Nanobody substitutions against a DUF503 domain-containing protein

The target is a DUF503 domain-containing protein from a Marinimicrobia bacterium: MAVGILHLELRLLSPRSLKEKRSILKPLKNYLQKTHGVSVAEVEHQDSWQLTGLEIALVSNDRSFLQTALSQLSRSLENKFPVMLSREQVELR

The starting binder is a nanobody, numbered sequentially along its chain rather than by an antibody scheme: QVQLQESGGGLVQAGGSLRVSCAASGRTSSIYVMAWFRQAPGKEREFLAAMLRSGRTYYGDSVRGRFTISRDYAKNSVDLQLDGLRPEDTAVYYCAAAEWFYRDFAPENYDYWGQGTQVTVSS

Co-folded model of the target and the binder:
Amino acid sequence: MAVGILHLELRLLSPRSLKEKRSILKPLKNYLQKTHGVSVAEVEHQDSWQLTGLEIALVSNDRSFLQTALSQLSRSLENKFPVMLSREQVELR
Amino acid sequence: QVQLQESGGGLVQAGGSLRVSCAASGRTSSIYVMAWFRQAPGKEREFLAAMLRSGRTYYGDSVRGRFTISRDYAKNSVDLQLDGLRPEDTAVYYCAAAEWFYRDFAPENYDYWGQGTQVTVSS
Repeated sequence: MAVGILHLELRLLSPRSLKEKRSILKPLKNYLQKTHGVSVAEVEHQDSWQLTGLEIALVSNDRSFLQTALSQLSRSLENKFPVMLSREQVELR
Repeated sequence: QVQLQESGGGLVQAGGSLRVSCAASGRTSSIYVMAWFRQAPGKEREFLAAMLRSGRTYYGDSVRGRFTISRDYAKNSVDLQLDGLRPEDTAVYYCAAAEWFYRDFAPENYDYWGQGTQVTVSS
């Protein structure tokens, strides 16, 4: 049994206010939760409209599955939302 | 606690090809990205290519289309195929690794470095 955590920093390409940031993040977090079955929270850059730091978690007894599933999420987000990857790391606990 | 060892450097004629390899040992489970840089005399280290644990790859503009990064699972190595070599490709080629991937490709973001392998391209 393992917990996988994707530490993800994204640059938001369009917003000019925190209100506009929320209008991107709400559907983005929903997409992660519904389509990929993960838990997600913003943990850094809450006061920036240009950046967001997310922690994304998944539980499985298959560590290879965790690595693969979590490592692919940033590309999925870049393809669907107006965001760009800044940095990322996958941790297994 | 991670050690990187490059191999495969050498002398090659212009237009030729060479494959350099980077083997990682130690606590490699923490490595999320492996990358290749090079440094010519009197120049700063230049980003060439990176491969993330997911298999996603990135290339520097100067080498796009000529160099190919790949993973050899049998050897547990990350290789860089150098095609269409030119005298200006002459440099020490370095392997680097990090726990975090940063999109700016800055050398400062890498925690572990190999000792480098010399690639020399004659005209």

All structures here are computed models, and the binding outcomes are predicted from them rather than measured.

Step 1. With the starting design as the reference, the substitution is Arg56Lys in CDR2. The arginine forms a salt bridge with target Glu78 and lies against the like-charged Arg75 of the same helix. The modelled interaction gets weaker. Lysine hydrogen-bonds to the target's Ser71 backbone but loses the bridge, while binder Arg103 loses its packing on target Ser86. The shorter side chain probably keeps the repulsion from Arg75 without the compensating reach to Glu78.

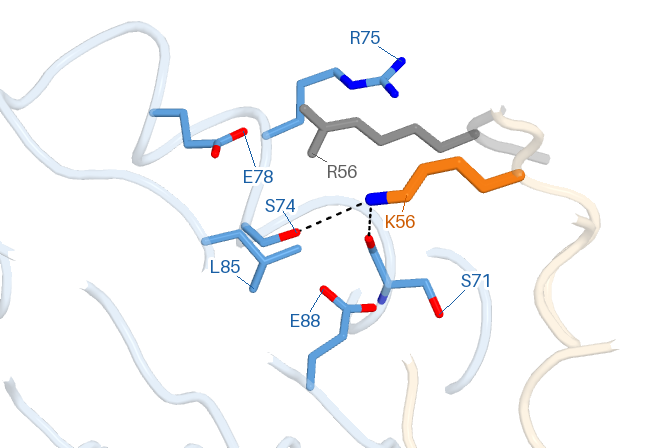
Arg56Lys near target Ser71, Arg75 and Glu78, with the old side chain gray, the new one orange and target residues blue. Each close-up shows one of several predicted models, with close polar atoms joined by dashes; the discussion ignores those that don't recur across predictions.

Step 2. Arg53Asn + Ser54Leu changes neighbouring CDR2 residues that rest on target Gln67 and Ser71, respectively. Predicted binding is essentially unchanged, so the reference stays. Asn53 finds no lasting partner, Leu54 lies against target Gln67 and Thr68, and binder Arg56 switches its salt bridge from target Glu78 to Glu88. Gains and losses along the helix may cancel.

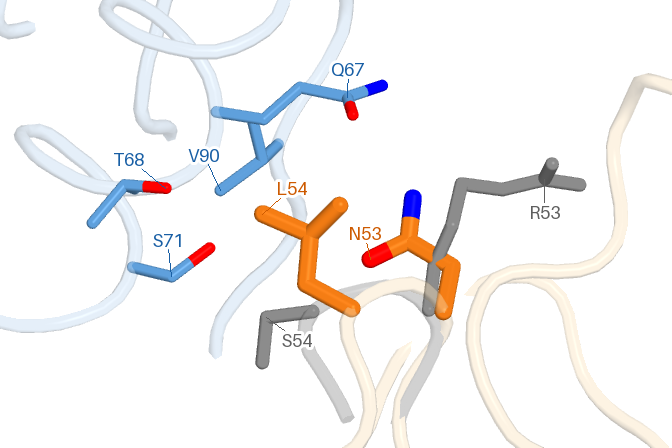
Arg53Asn + Ser54Leu near target Gln67, Thr68 and Ser71, with the old binder laid onto the new pose.

Step 3. Trp100His replaces a CDR3 side chain that spreads over target strand residues His7, Arg87, Glu88 and Gln89. It is predicted to impair binding severely. The variant has no reliable placement on the target, so its contacts cannot be read. Histidine's smaller, more polar ring probably cannot cover the surface that the indole buries.

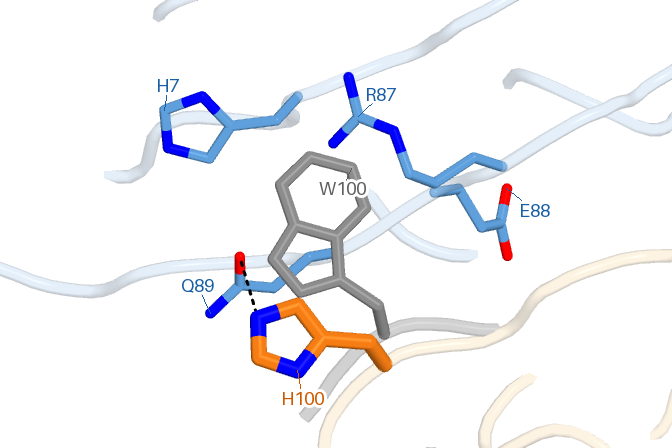
Trp100His with target His7, Arg87, Glu88 and Gln89.

Step 4. Leu52Lys puts a positive charge in CDR2 where leucine only grazes target Glu88. The modelled interaction is about as strong as before, and the substitution is not kept. Lysine forms a salt bridge with Glu88, and binder Arg53 gains a hydrogen bond to the target's Val90 backbone. However, binder Arg56 loses its bridge to target Glu78, which may offset these gains.

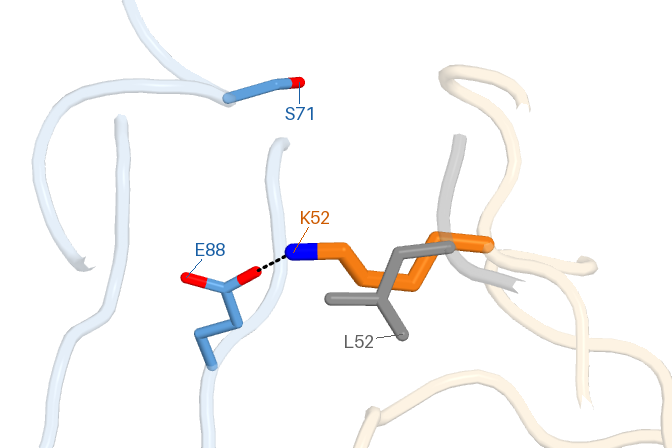
Leu52Lys with target Ser71 and Glu88.

Step 5. Leu52Lys + Trp100His combines the last two substitutions, replacing the leucine beside target Glu88 and the tryptophan over target His7 and Arg87 to Gln89. The modelled interaction gets much weaker, and again no dependable pose emerges. Given steps 3 and 4, the missing tryptophan is the likely cause, and the lysine does not make up for it.

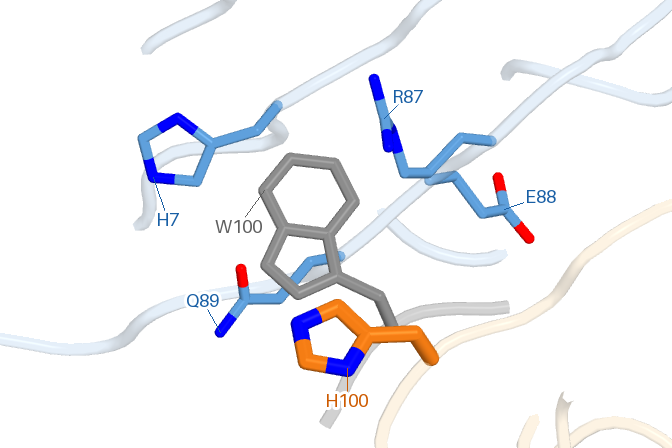
Trp100His, from the pair Leu52Lys + Trp100His, with target His7, Arg87, Glu88 and Gln89.

Step 6. Arg56Lys + Phe101Tyr alters the binder's bridge to target Glu78 and a CDR3 ring that sits on target Leu85 and Glu88. Residue 101 also pairs with Glu88 backbone to backbone. The combination is predicted to impair binding greatly and leaves the pose uncertain. Lys56 alone costs less, hinting that the added hydroxyl is unwelcome near Leu85, although Phe101Tyr is not tested separately.

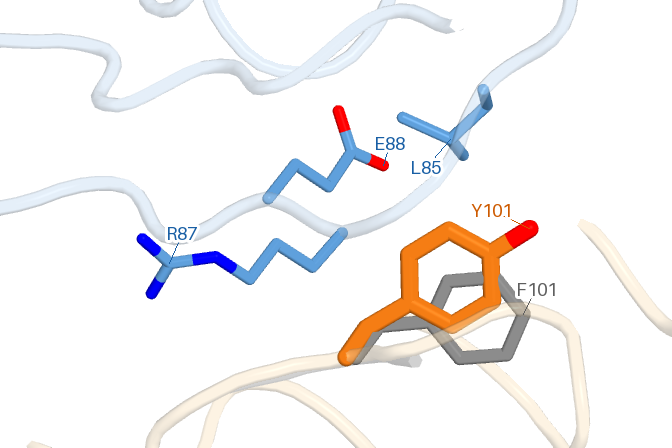
Phe101Tyr near target Leu85, Arg87 and Glu88, with the variant laid onto the earlier design's pose.

Step 7. Glu99Leu + Tyr102Asn changes two CDR3 residues: the glutamate brushes target Gln89, and the tyrosine leans on target Arg87. The pair is predicted to improve binding and becomes the reference. The Leu99 backbone hydrogen-bonds to Gln89, and Asn102 adds a hydrogen bond to Arg87 while still resting against it. Binder Arg103 gains packing on target Met84 and a hydrogen bond to the Leu85 backbone. The loop seems to settle more closely along the strand, but the credit cannot be divided between the substitutions.

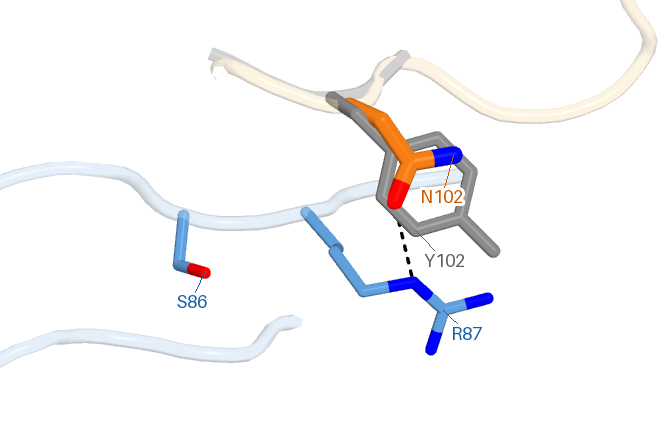
Tyr102Asn with target Ser86 and Arg87.

Step 8. Ser54Asn enlarges the small CDR2 residue that touches target Ser71. Here the modelled interaction gets weaker. Asparagine keeps the contact and even adds a hydrogen bond to the Ser71 backbone, so the contacts do not explain the loss. Nor is size an obvious answer, since leucine is tolerated here alongside Asn53 in step 2.

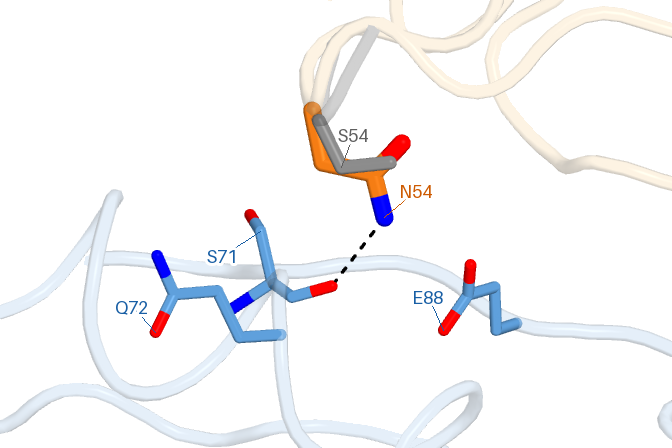
Ser54Asn with target Ser71, Gln72 and Glu88.

Step 9. Ser29Gly removes a CDR1 side chain that has no persistent contact with the target. Predicted binding hardly moves, and the reference keeps its serine. Glycine makes no lasting contact either, consistent with a position outside the interface.

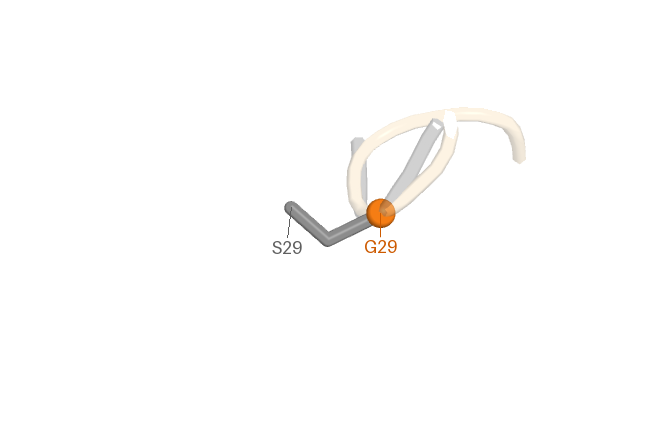
Ser29Gly, with no target residue close enough to be drawn.

Step 10. Leu52Ile exchanges the leucine at the edge of target Glu88 for its isomer. The modelled interaction gets far weaker. Isoleucine touches Glu88 just as lightly, but binder Arg103 loses its hydrogen bond to the target's Leu85 backbone. Branching nearer the main chain may disturb how the binder's loops fit together, though the contacts say little about why the loss is so large.

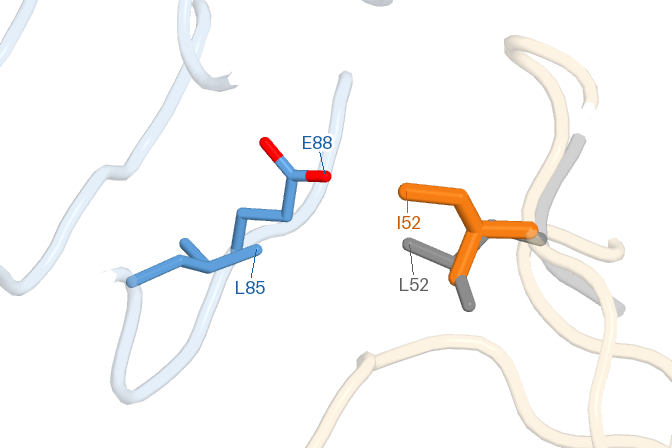
Leu52Ile with target Leu85 and Glu88.

Step 11. Arg103His replaces a CDR3 residue that now forms a salt bridge with target Glu78, lies on Met84 and Ser86, and hydrogen-bonds to the backbones of Leu85 and Ser86. This is predicted to impair binding sharply. Histidine preserves the packing and the main-chain pairing with Ser86 but loses the bonds to Glu78 and Leu85. Short and mostly neutral, it probably cannot link the target's helix and strand as arginine does.

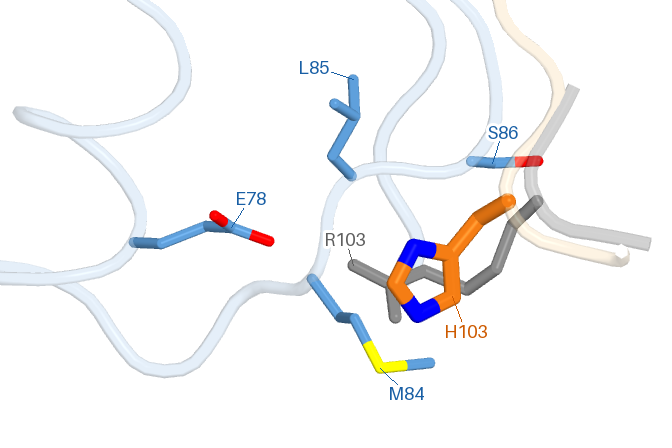
Arg103His with target Glu78, Met84, Leu85 and Ser86.

Step 12. Tyr32Asn shrinks a CDR1 residue that hydrogen-bonds to target Glu88 and covers Glu88, Gln89 and Val90. The modelled interaction gets stronger, making this the new reference. Asparagine gives up Glu88, stays against Gln89 and hydrogen-bonds to the Val90 backbone, while binder Leu99 loses its bond to Gln89. A short amide that satisfies the strand's exposed main chain appears to be worth more than the ring's broader contact.

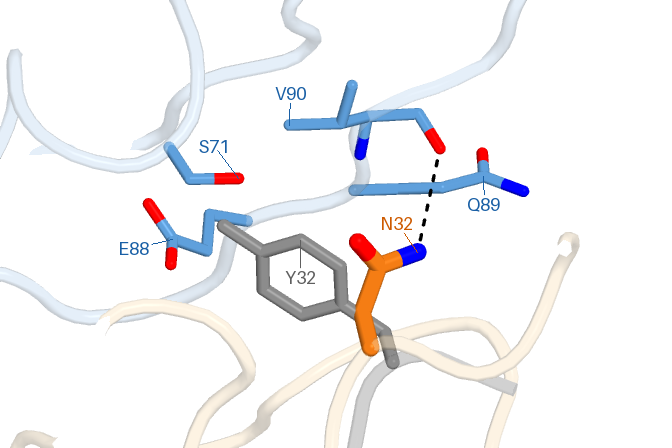
Tyr32Asn with target Glu88, Gln89 and Val90.

Step 13. Tyr58His + Phe101Trp changes a CDR2 ring that skims target Leu85 and the CDR3 ring seated on target Leu85 and Glu88. Together they are predicted to impair binding heavily. His58 has no stable target contact, whereas Trp101 keeps the old contacts and extends to target Ser86. Crowding at 101 or greater polarity at 58 could be responsible, and the pair does not distinguish them.

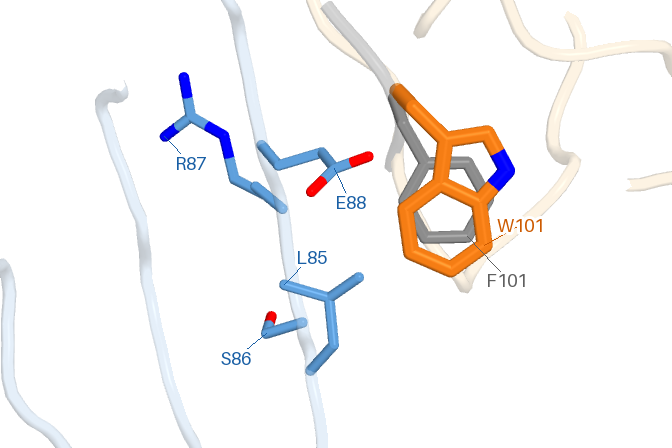
Phe101Trp with target Leu85, Ser86, Arg87 and Glu88.

Step 14. Tyr58Asp changes only the ring that skims target Leu85. The result is a much weaker modelled interaction. Aspartate makes no sustained contact with the target. So faint a lost contact hardly explains the drop; the ring may instead support neighbouring binder residues, which a small charged group could not do.

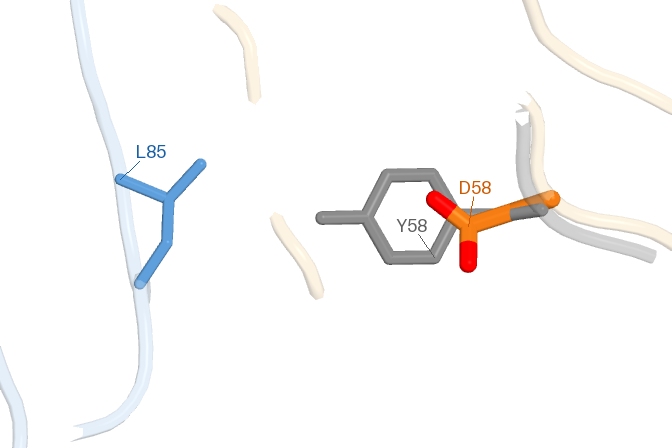
Tyr58Asp with target Leu85.

Step 15. Leu52Thr places a smaller, polar residue where leucine now lightly touches target Leu85 and Glu88. It is predicted to impair binding. Threonine has no regular target partner, and although binder Arg56 gains a hydrogen bond to target Ser74, binder Asn102 loses its bond to target Arg87. As in step 10, a change at 52 affects CDR3, suggesting that leucine helps position that loop.

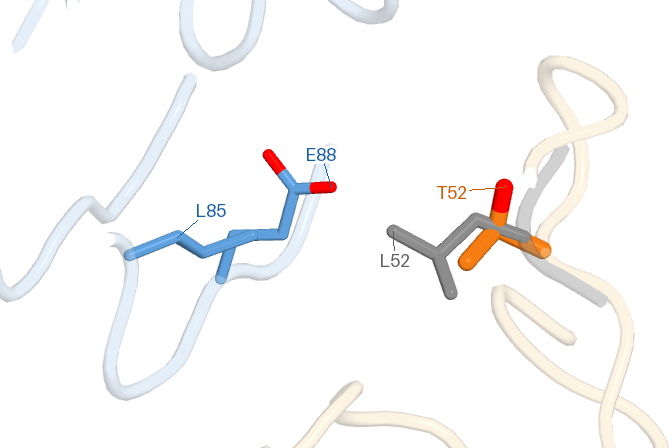
Leu52Thr with target Leu85 and Glu88.

Step 16. Leu52Lys returns, now on the current reference, where the leucine borders target Leu85 and Glu88. This time the modelled interaction gets weaker. The salt bridge to Glu88 forms again, but binder Asn102 and Arg103 lose their hydrogen bonds to target Arg87 and the Leu85 backbone. Both bonds arise only in step 7, which may be why the same substitution is harmless in step 4.

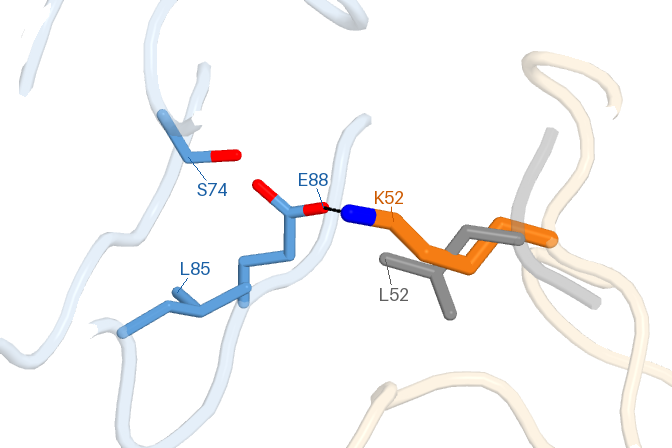
Leu52Lys with target Ser74, Leu85 and Glu88.

Step 17. Leu52Gly + Leu99Asp replaces two leucines with only glancing contacts, the first with target Leu85 and Glu88, the second with Glu88 and Gln89. The pair is predicted to impair binding. Gly52 loses touch with the target, and Asp99 just reaches Gln89. Binder Arg53 shifts from target Gln67 to Ser71 and Val90, and binder Asn102 again loses its bond to target Arg87. Lost loop support or an added acid near Glu88 could each contribute.

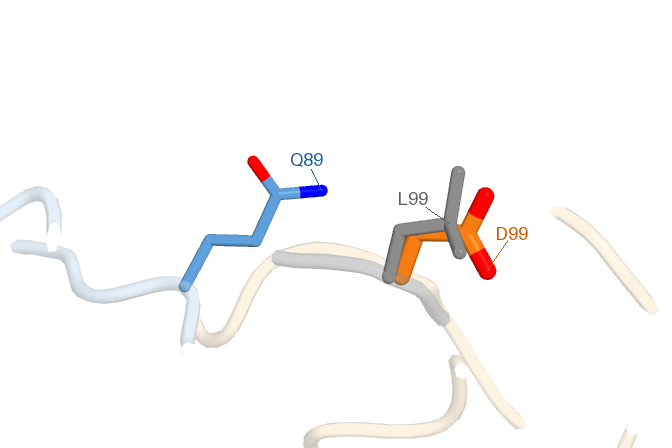
Leu99Asp with target Gln89.

Step 18. Tyr58Phe removes the hydroxyl from the ring at the fringe of target Leu85. The modelled interaction gets stronger, and the variant becomes the reference. Phenylalanine has no consistent target contact, so direct contacts do not explain the gain. Taken with the aspartate and histidine variants, the result suggests that a nonpolar ring suits this position, perhaps by packing within the binder.

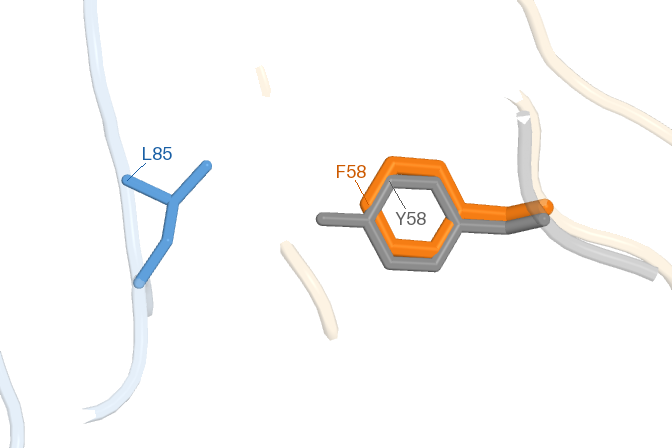
Tyr58Phe with target Leu85.

Step 19. Asn32Met replaces the amide that rests on target Gln89 and Val90 and hydrogen-bonds to the Val90 backbone. It is predicted to impair binding by a wide margin. Methionine lies across target Glu88, Gln89 and Val90, and the backbone of binder Ser29 gains a hydrogen bond to target Gln67, but the bond to Val90 disappears. As with tyrosine, wider coverage seems a poor exchange for that bond.

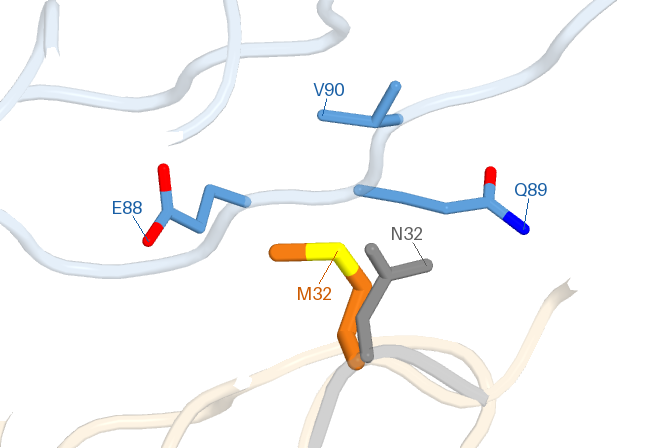
Asn32Met with target Glu88, Gln89 and Val90.

The best design is the reference from step 18, carrying Tyr32Asn + Tyr58Phe + Glu99Leu + Tyr102Asn. Its modelled interaction is far stronger than the starting design's, and its interface is predicted with confidence. Its sequence is: QVQLQESGGGLVQAGGSLRVSCAASGRTSSINVMAWFRQAPGKEREFLAAMLRSGRTFYGDSVRGRFTISRDYAKNSVDLQLDGLRPEDTAVYYCAAALWFNRDFAPENYDYWGQGTQVTVSS

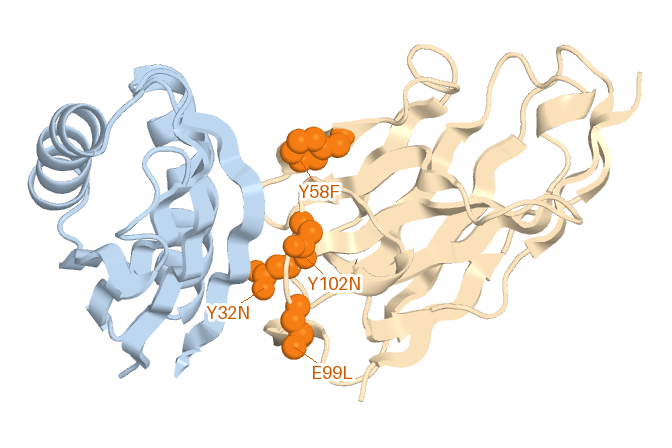
The whole final complex, with the target pale blue, the binder pale orange and the side chains that differ from the start as orange spheres.

The predictions favor a binder that follows the target's strand from Met84 to Val90 and reaches the adjacent helix. In CDR3, they favor the broad ring of Trp100 over target His7 and Arg87 to Gln89, Phe101 on target Leu85, and main-chain pairing with target Ser86 and Glu88. Long, positive arginines at binder positions 56 and 103 both reach target Glu78. Short amides suit the strand's polar groups: binder Asn32 meets the target's Val90 backbone, and Asn102, favored together with Leu99, meets target Arg87. At the margin, the models prefer leucine at binder position 52 and a nonpolar ring at 58, although neither makes much direct contact.

The predictions disfavor histidine at binder positions 100 and 103, lysine at 56, bulky residues at 32, asparagine at 54, aspartate at 58 and replacing Leu52 once CDR3 is closely seated. An added salt bridge or hydrogen bond is no guarantee of stronger predicted binding, especially when it costs the bonds that hold CDR3 along the target's strand.